Researcher: A phenylalanine sits among the aliphatic side chains of this site, with arginines along another part of it. The target is an Asp23/Gls24 family envelope stress response protein from Oscillospiraceae, or possibly one domain of it, and the design is a 70-residue minibinder.

Target sequence: MLFKTKGELGMICVRDRAIKTIASHVACSCYGVIGLANKGIKKSFLSATDALEDAIKVTYSNGLIIDIHIYVSYGMNIQTISQNILETLTYTLNDSFGLKVNKVNVHVDGIRMDK

Starting binder: HKKPRKKERQEEEEQILRQVESENSLQRLISYLIEALTRGMSRDAIERILEKIERVDPEVGEELLALVLN

How do they meet?

Modeller: That phenylalanine is the target's Phe97, and the binder's second and fourth helices both rest on it. Acidic binder residues pair with the target's Arg15 and Arg17. All structures and binding changes here are predictions, not measurements.

Researcher: Take Val60Leu. This valine, in the binder's fourth helix, lies against the target's Arg17 and Ala18.

Modeller: The variant ranks about level with the starting design, which remains the incumbent, meaning the best so far and the basis for the next mutation. Leucine touches the same residues, while binder Ile30 loses target Ile22 and binder Ile34 loses target Thr92. The extra carbon seems tolerated without adding anything.

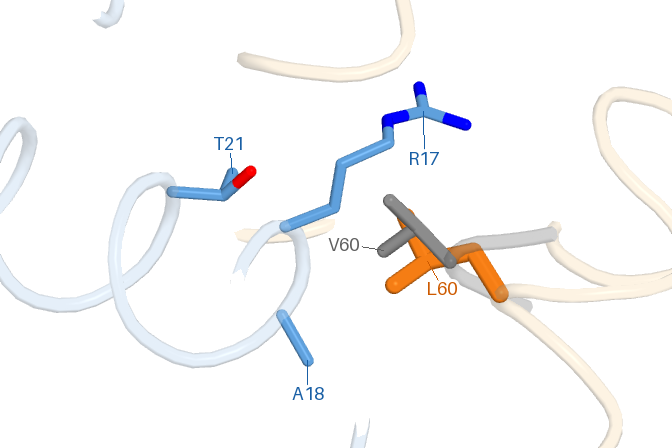
Val60Leu is shown with the old side chain in gray, the new one in orange, and target Arg17, Ala18 and Thr21 in blue. Dashes in these pictures mark polar contacts in a single prediction; some don't hold up in repeat predictions, and the text doesn't count them.

Researcher: Asp57, in a binder loop, forms a salt bridge with target Arg17. What does Asp57Pro do?

Modeller: Predicted affinity falls sharply, and no reliable bound arrangement emerges. Proline removes the charge and constrains the backbone, and either could be responsible.

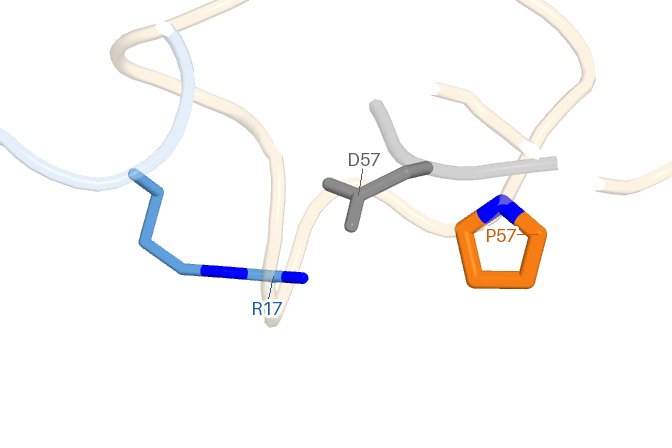
Asp57Pro is overlaid on the incumbent's pose beside target Arg17.

Researcher: And Asp57Leu, replacing the same partner of target Arg17?

Modeller: It is strongly disfavored by the calculation, and the binder's placement is uncertain. Leucine lacks proline's backbone restriction, so the lost carboxylate is the likelier common cause.

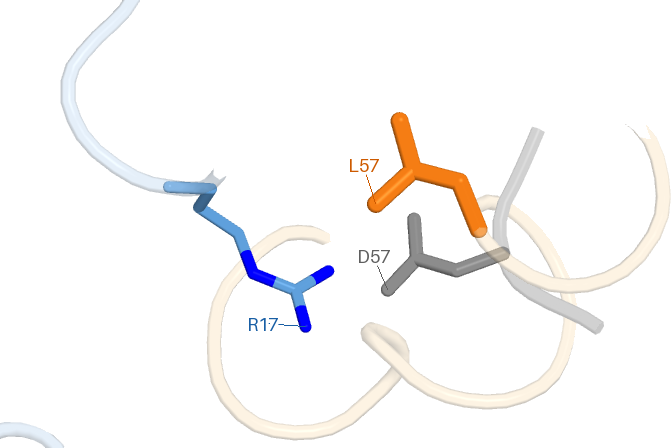
Asp57Leu appears near target Arg17, superimposed on the incumbent's pose.

Researcher: Binder Leu67, in the fourth helix, nestles against the target's Ile12, Val14 and Leu99. How does Leu67Ala fare?

Modeller: It is expected to be a much weaker binder, with no dependable model of the complex. A methyl group probably cannot fill the hydrophobic patch that leucine covers.

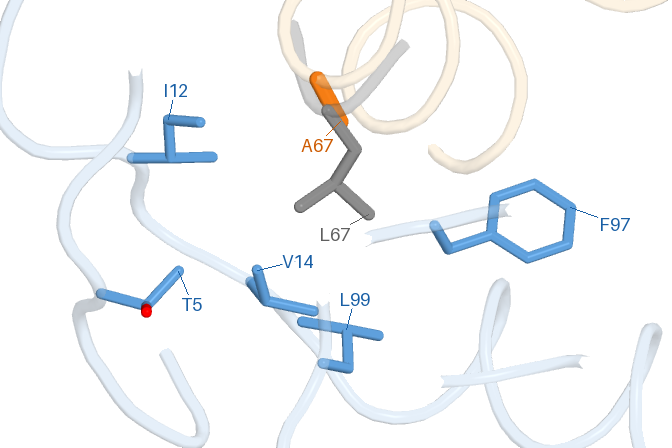
Leu67Ala is set on the incumbent's pose among target Ile12, Val14, Phe97 and Leu99.

Researcher: What about Leu67Tyr, facing that same patch?

Modeller: That ranks far lower too, and its contacts cannot be assigned with confidence. Tyrosine brings a broad, rigid ring and a polar hydroxyl. Together with alanine, it suggests that the patch suits a medium-sized aliphatic side chain.

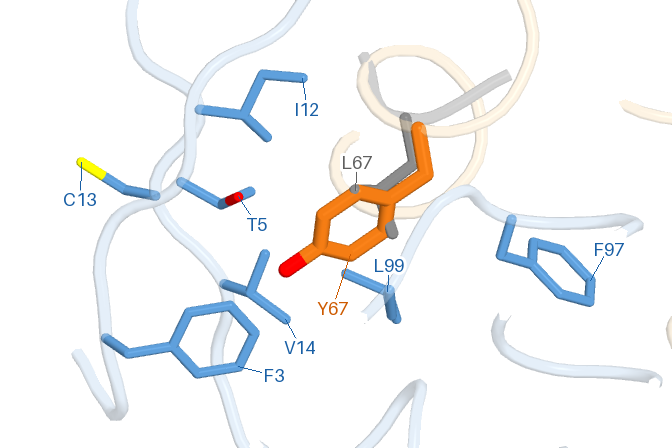
Leu67Tyr is overlaid on the incumbent's pose, with target Phe3, Ile12, Val14, Phe97 and Leu99 nearby.

Researcher: One helical turn back, binder Leu64 contacts target Ala18 and Phe97. What happens with Leu64Lys?

Modeller: There is a large fall in predicted affinity, and the binder has no well-defined position. Burying a charge against these nonpolar residues would mean stripping away its water with little in return, which may explain the loss.

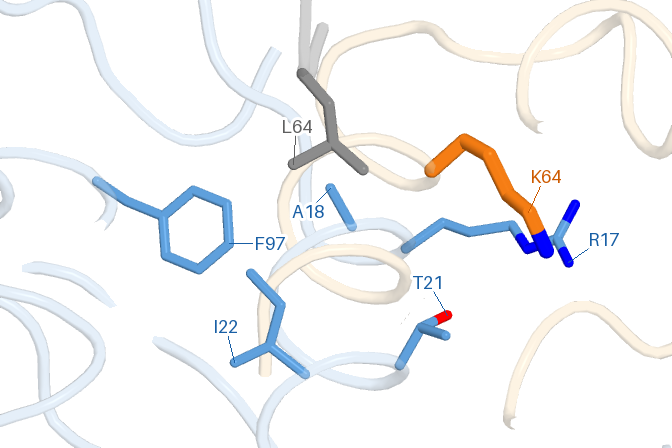
Leu64Lys is placed on the incumbent's pose near target Ala18, Ile22 and Phe97.

Researcher: Glu63, on the same binder helix, touches target Val14, Arg15 and Ala18, and hydrogen-bonds to the backbone of that arginine. What comes of Glu63Asp?

Modeller: Predicted affinity rises greatly, and this variant becomes the incumbent. Aspartate keeps the backbone hydrogen bond and the packing with Val14 and Ala18, and exchanges packing against Arg15 for a salt bridge to it. Elsewhere, binder Glu59 pairs with target Arg17, binder Glu62 pairs with target Arg15, and binder Leu67 reaches target Phe97, though binder Leu64 leaves target Ala18. The charge is unchanged, so the gain is probably geometric: an acid shorter by one methylene may let the helix settle where its neighbors also meet the arginines.

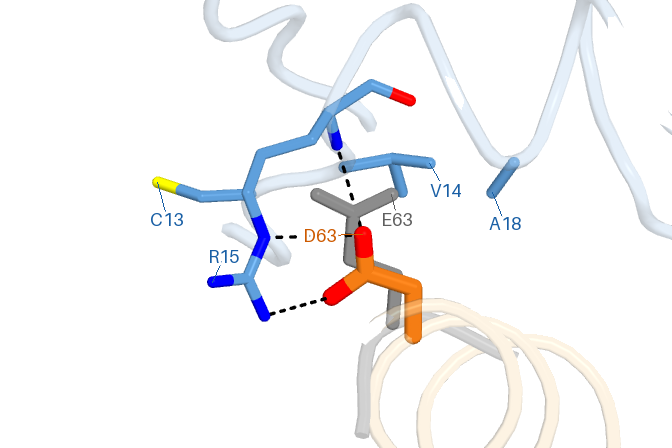
Glu63Asp is shown with target Cys13, Val14, Arg15 and Ala18.

Researcher: With Asp63 carried forward, Glu59 in the binder's fourth helix leans on target Arg15 and pairs with target Arg17. How about Glu59Ser?

Modeller: It ranks far below the incumbent. Serine only grazes the arginines, and new packing of binder Asp63 on target Arg15 does not compensate. The position appears to need glutamate's charge, its reach, or both.

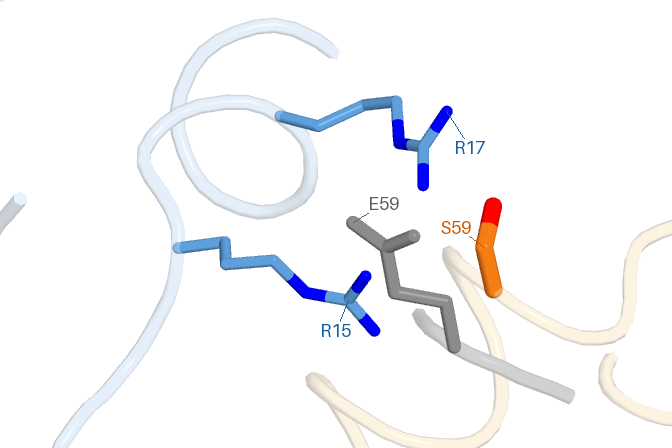
Glu59Ser is drawn beside target Arg15 and Arg17.

Researcher: Binder Ala66, farther along that helix, just brushes target Ile12. What does Ala66Met change?

Modeller: Predicted affinity holds about steady, so the incumbent stays. Methionine also makes only glancing contact with Ile12, suggesting a position at the rim, where added length buries little.

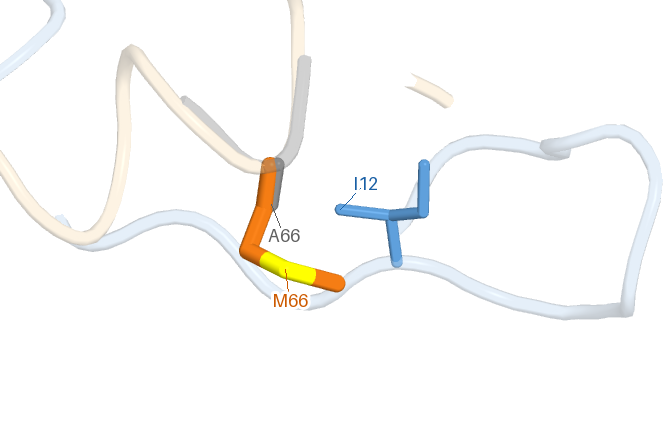
Ala66Met appears next to target Ile12.

Researcher: The binder's terminal residue, Asn70, rests on target Ile12 in the incumbent. What follows from Asn70Leu?

Modeller: The mutation is disfavored by the calculation. Leucine spreads over the target's Phe3, Ile12, Val14 and Leu99, and the binder shifts. Its Asp63 gains a salt bridge to target Arg17, and its Leu67 meets target Ala18 and Ile22. However, binder Leu26 and Ile30 come off target Thr21, and binder Leu33 comes off target Phe97. The new hydrophobic contact seems to come at the expense of the second helix's fit.

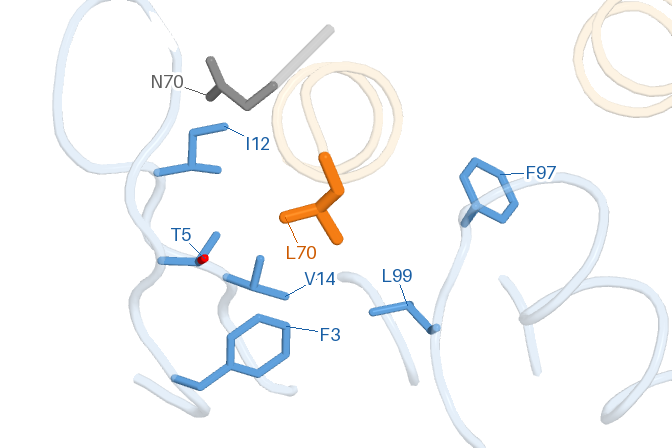
Asn70Leu is shown near target Phe3, Ile12, Val14 and Leu99, with the incumbent laid onto the variant's pose.

Researcher: Back at binder Glu59, with its packing on target Arg15 and salt bridge to target Arg17, what about Glu59Tyr?

Modeller: This variant is expected to be a weaker binder. Tyrosine lies against both arginines and makes a backbone hydrogen bond with Arg15, but the salt bridge is gone. Binder Asp63 also trades its packing on target Val14 for target Arg15. The setback is smaller than with serine, so packing may partly substitute for charge.

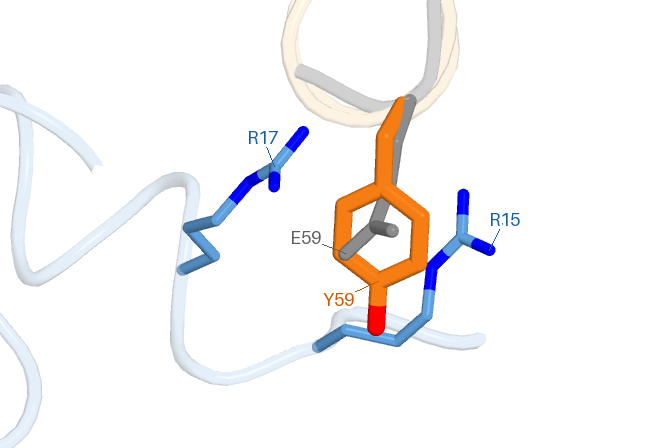
Glu59Tyr is pictured with target Arg15 and Arg17.

Researcher: Binder Val60 still sits against target Arg17 and Ala18. How does Val60Leu do now that Asp63 is present?

Modeller: Again the calculation has no real preference, and valine stays. This time leucine contacts target Ala18 and Thr21. Binder Asp63 gains packing on target Arg15, while binder Glu62 loses its salt bridge there and binder Leu26 loses target Thr21. These changes may roughly cancel.

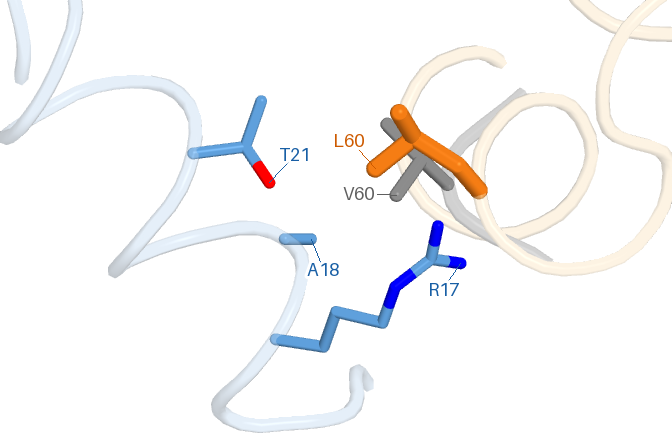
Val60Leu is seen alongside target Arg17, Ala18 and Thr21.

Researcher: On the binder's second helix, Ile34 contacts target Thr92 and Phe97. What is the effect of Ile34Leu?

Modeller: It ranks higher and becomes the incumbent, retaining Asp63. Leucine touches the same target residues. Elsewhere, binder Glu59 gains packing on target Arg17, and binder Leu37 loses contact with target Phe97. The contacts do not clearly explain the gain, though leucine's different branching or greater preference for helices could contribute.

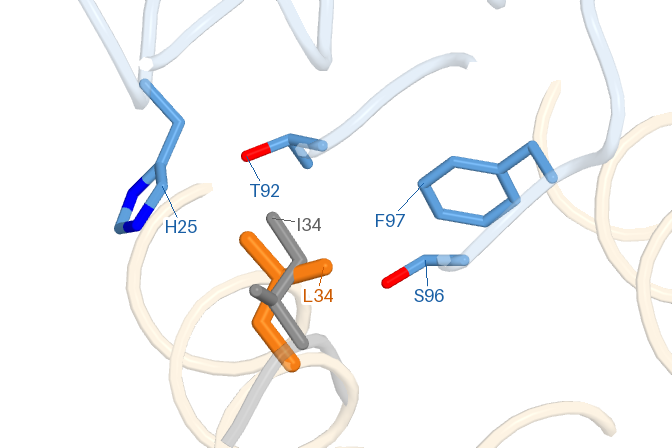
Ile34Leu is shown among target His25, Thr92, Ser96 and Phe97.

Researcher: Gly40, in a binder loop, has no consistent contact with the target. And Gly40Lys?

Modeller: The ranking is essentially unchanged, and the mutation is not kept. Lysine finds no lasting partner either, so its charge probably stays in solvent.

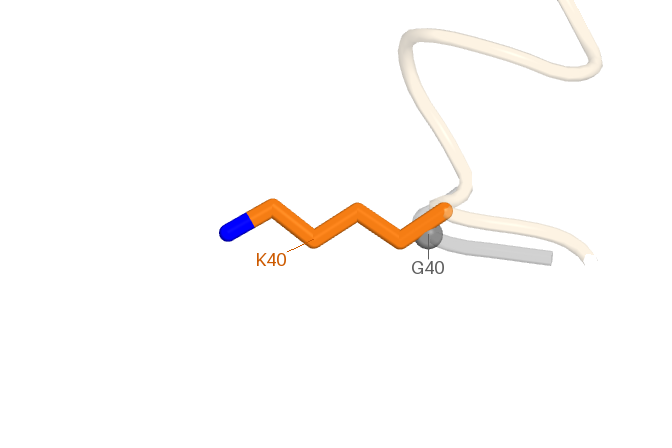
Gly40Lys is shown with no target residue close enough to draw.

Researcher: Binder Leu37, in the second helix, now only skims target Ser96. How does Leu37Met compare?

Modeller: It is expected to bind about as well as the incumbent, which stays. Methionine makes fuller contact with Ser96, but a flexible chain of similar size against a small polar residue apparently offers little extra.

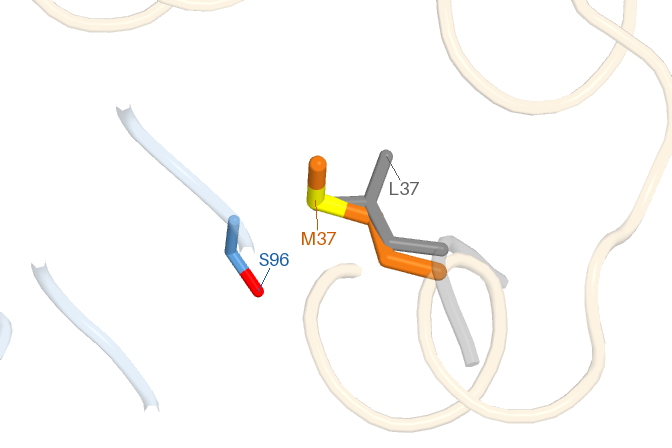
Leu37Met is drawn next to target Ser96.

Researcher: Binder Leu64 now lies against target Ile22 and Phe97. What does Leu64Ala give?

Modeller: Predicted affinity falls steeply, leaving no trustworthy bound structure. Alanine adds no charge, so this result and the lysine one together suggest that the position needs nonpolar bulk, whether for the interface or for the binder's own fold.

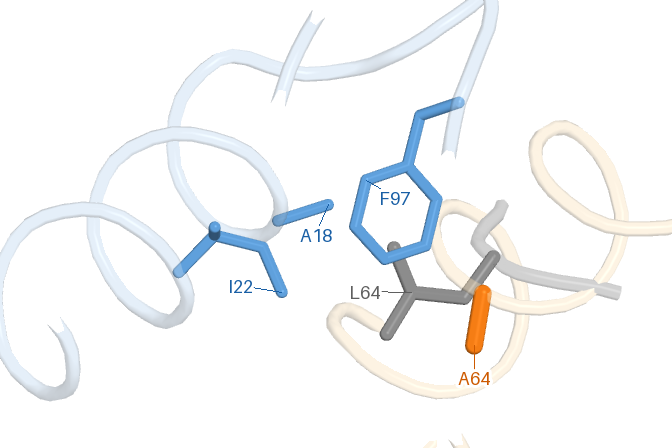
Leu64Ala is superimposed on the incumbent's pose by target Ala18, Ile22 and Phe97.

Researcher: What about Leu37Tyr, at the binder leucine that lightly touches target Ser96?

Modeller: The calculation strongly disfavors it and cannot place the binder with confidence. Since methionine is tolerated, the rigid ring may crowd its neighbors, but there are no reliable contacts to confirm that.

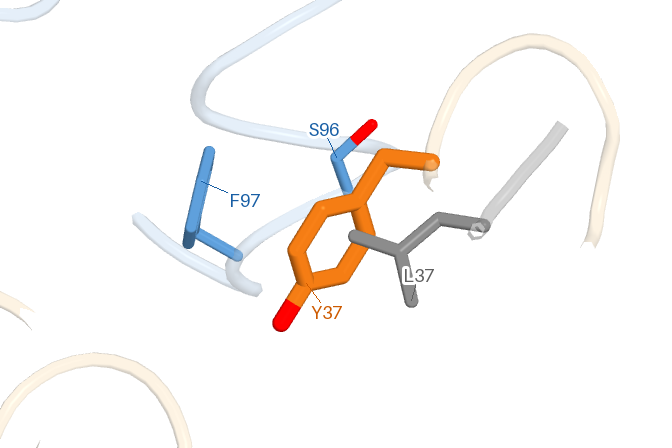
Leu37Tyr is pictured with target Ser96 and Phe97.

Researcher: In the incumbent, binder Val60 meets target Arg17, Ala18 and Thr21. What happens with Val60Ala?

Modeller: The variant ranks far lower. Alanine keeps no persistent contact with the target. Binder Asp63 gains a salt bridge to target Arg17, but the binder's Leu26, Ile30 and Leu33 lose the target's Thr21, Ile22 and Phe97, respectively. With leucine tolerated, it seems that at least valine's bulk is needed here to seat both helices.

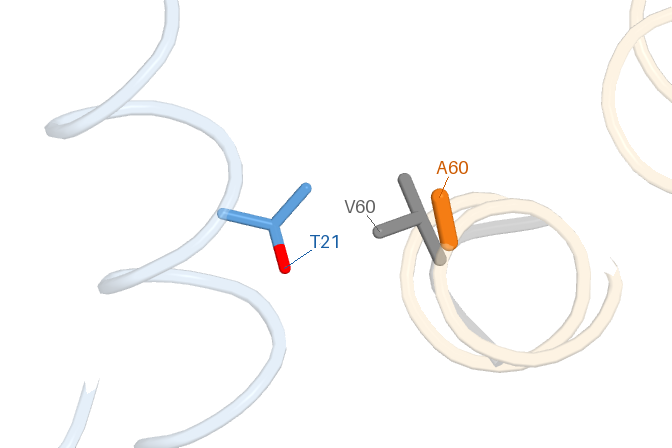
Val60Ala is shown near target Thr21, with the incumbent laid onto the variant's pose.

Researcher: Which design comes out best overall?

Modeller: Ile34Leu+Glu63Asp, which has a confidently modelled interface and is expected to be a much stronger binder than the starting design.

Final binder: HKKPRKKERQEEEEQILRQVESENSLQRLISYLLEALTRGMSRDAIERILEKIERVDPEVGEDLLALVLN

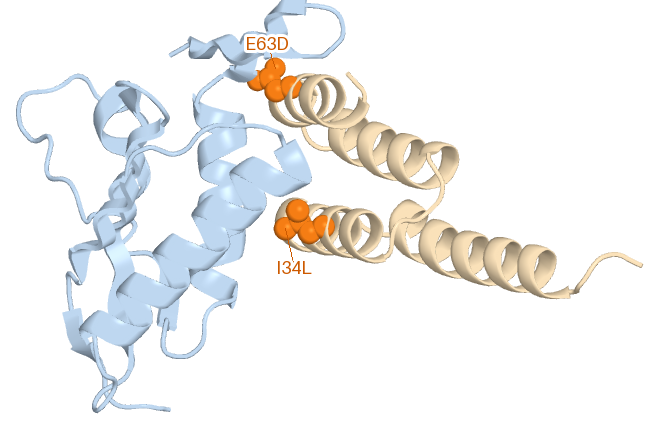
The whole final complex has the target in pale blue and the binder in pale orange, with the Ile34Leu and Glu63Asp side chains as orange spheres.

Researcher: So what does this target want from a binder?

Modeller: The predictions favor acidic side chains facing the target's Arg15 and Arg17. On the binder, that means Asp57, Glu59 and especially the short Asp63, which engages both the charge and the backbone of target Arg15. Binder Glu62 joins in, though no variant tests it.

They also favor fitted aliphatic side chains: binder Leu34, Leu64 and Leu67 around target Phe97, and valine or leucine at binder position 60 over target Ala18. The binder's Leu26, Gln27 and Ile30 cover the target helix bearing Thr21 and His25, and its Leu33 and Val68 add to the packing on target Phe97, though these too are untested.

The predictions argue against removing the acids at binder positions 57 and 59, shrinking 60, 64 or 67 to alanine, putting lysine at 64, or putting tyrosine at 37 or 67. Longer side chains at 40 and 66 bring no predicted gain. At binder position 70 the calculation prefers asparagine, which in the final model hydrogen-bonds to the backbone of target Glu8 and Leu9, over a leucine that adds hydrophobic contact but displaces the binder.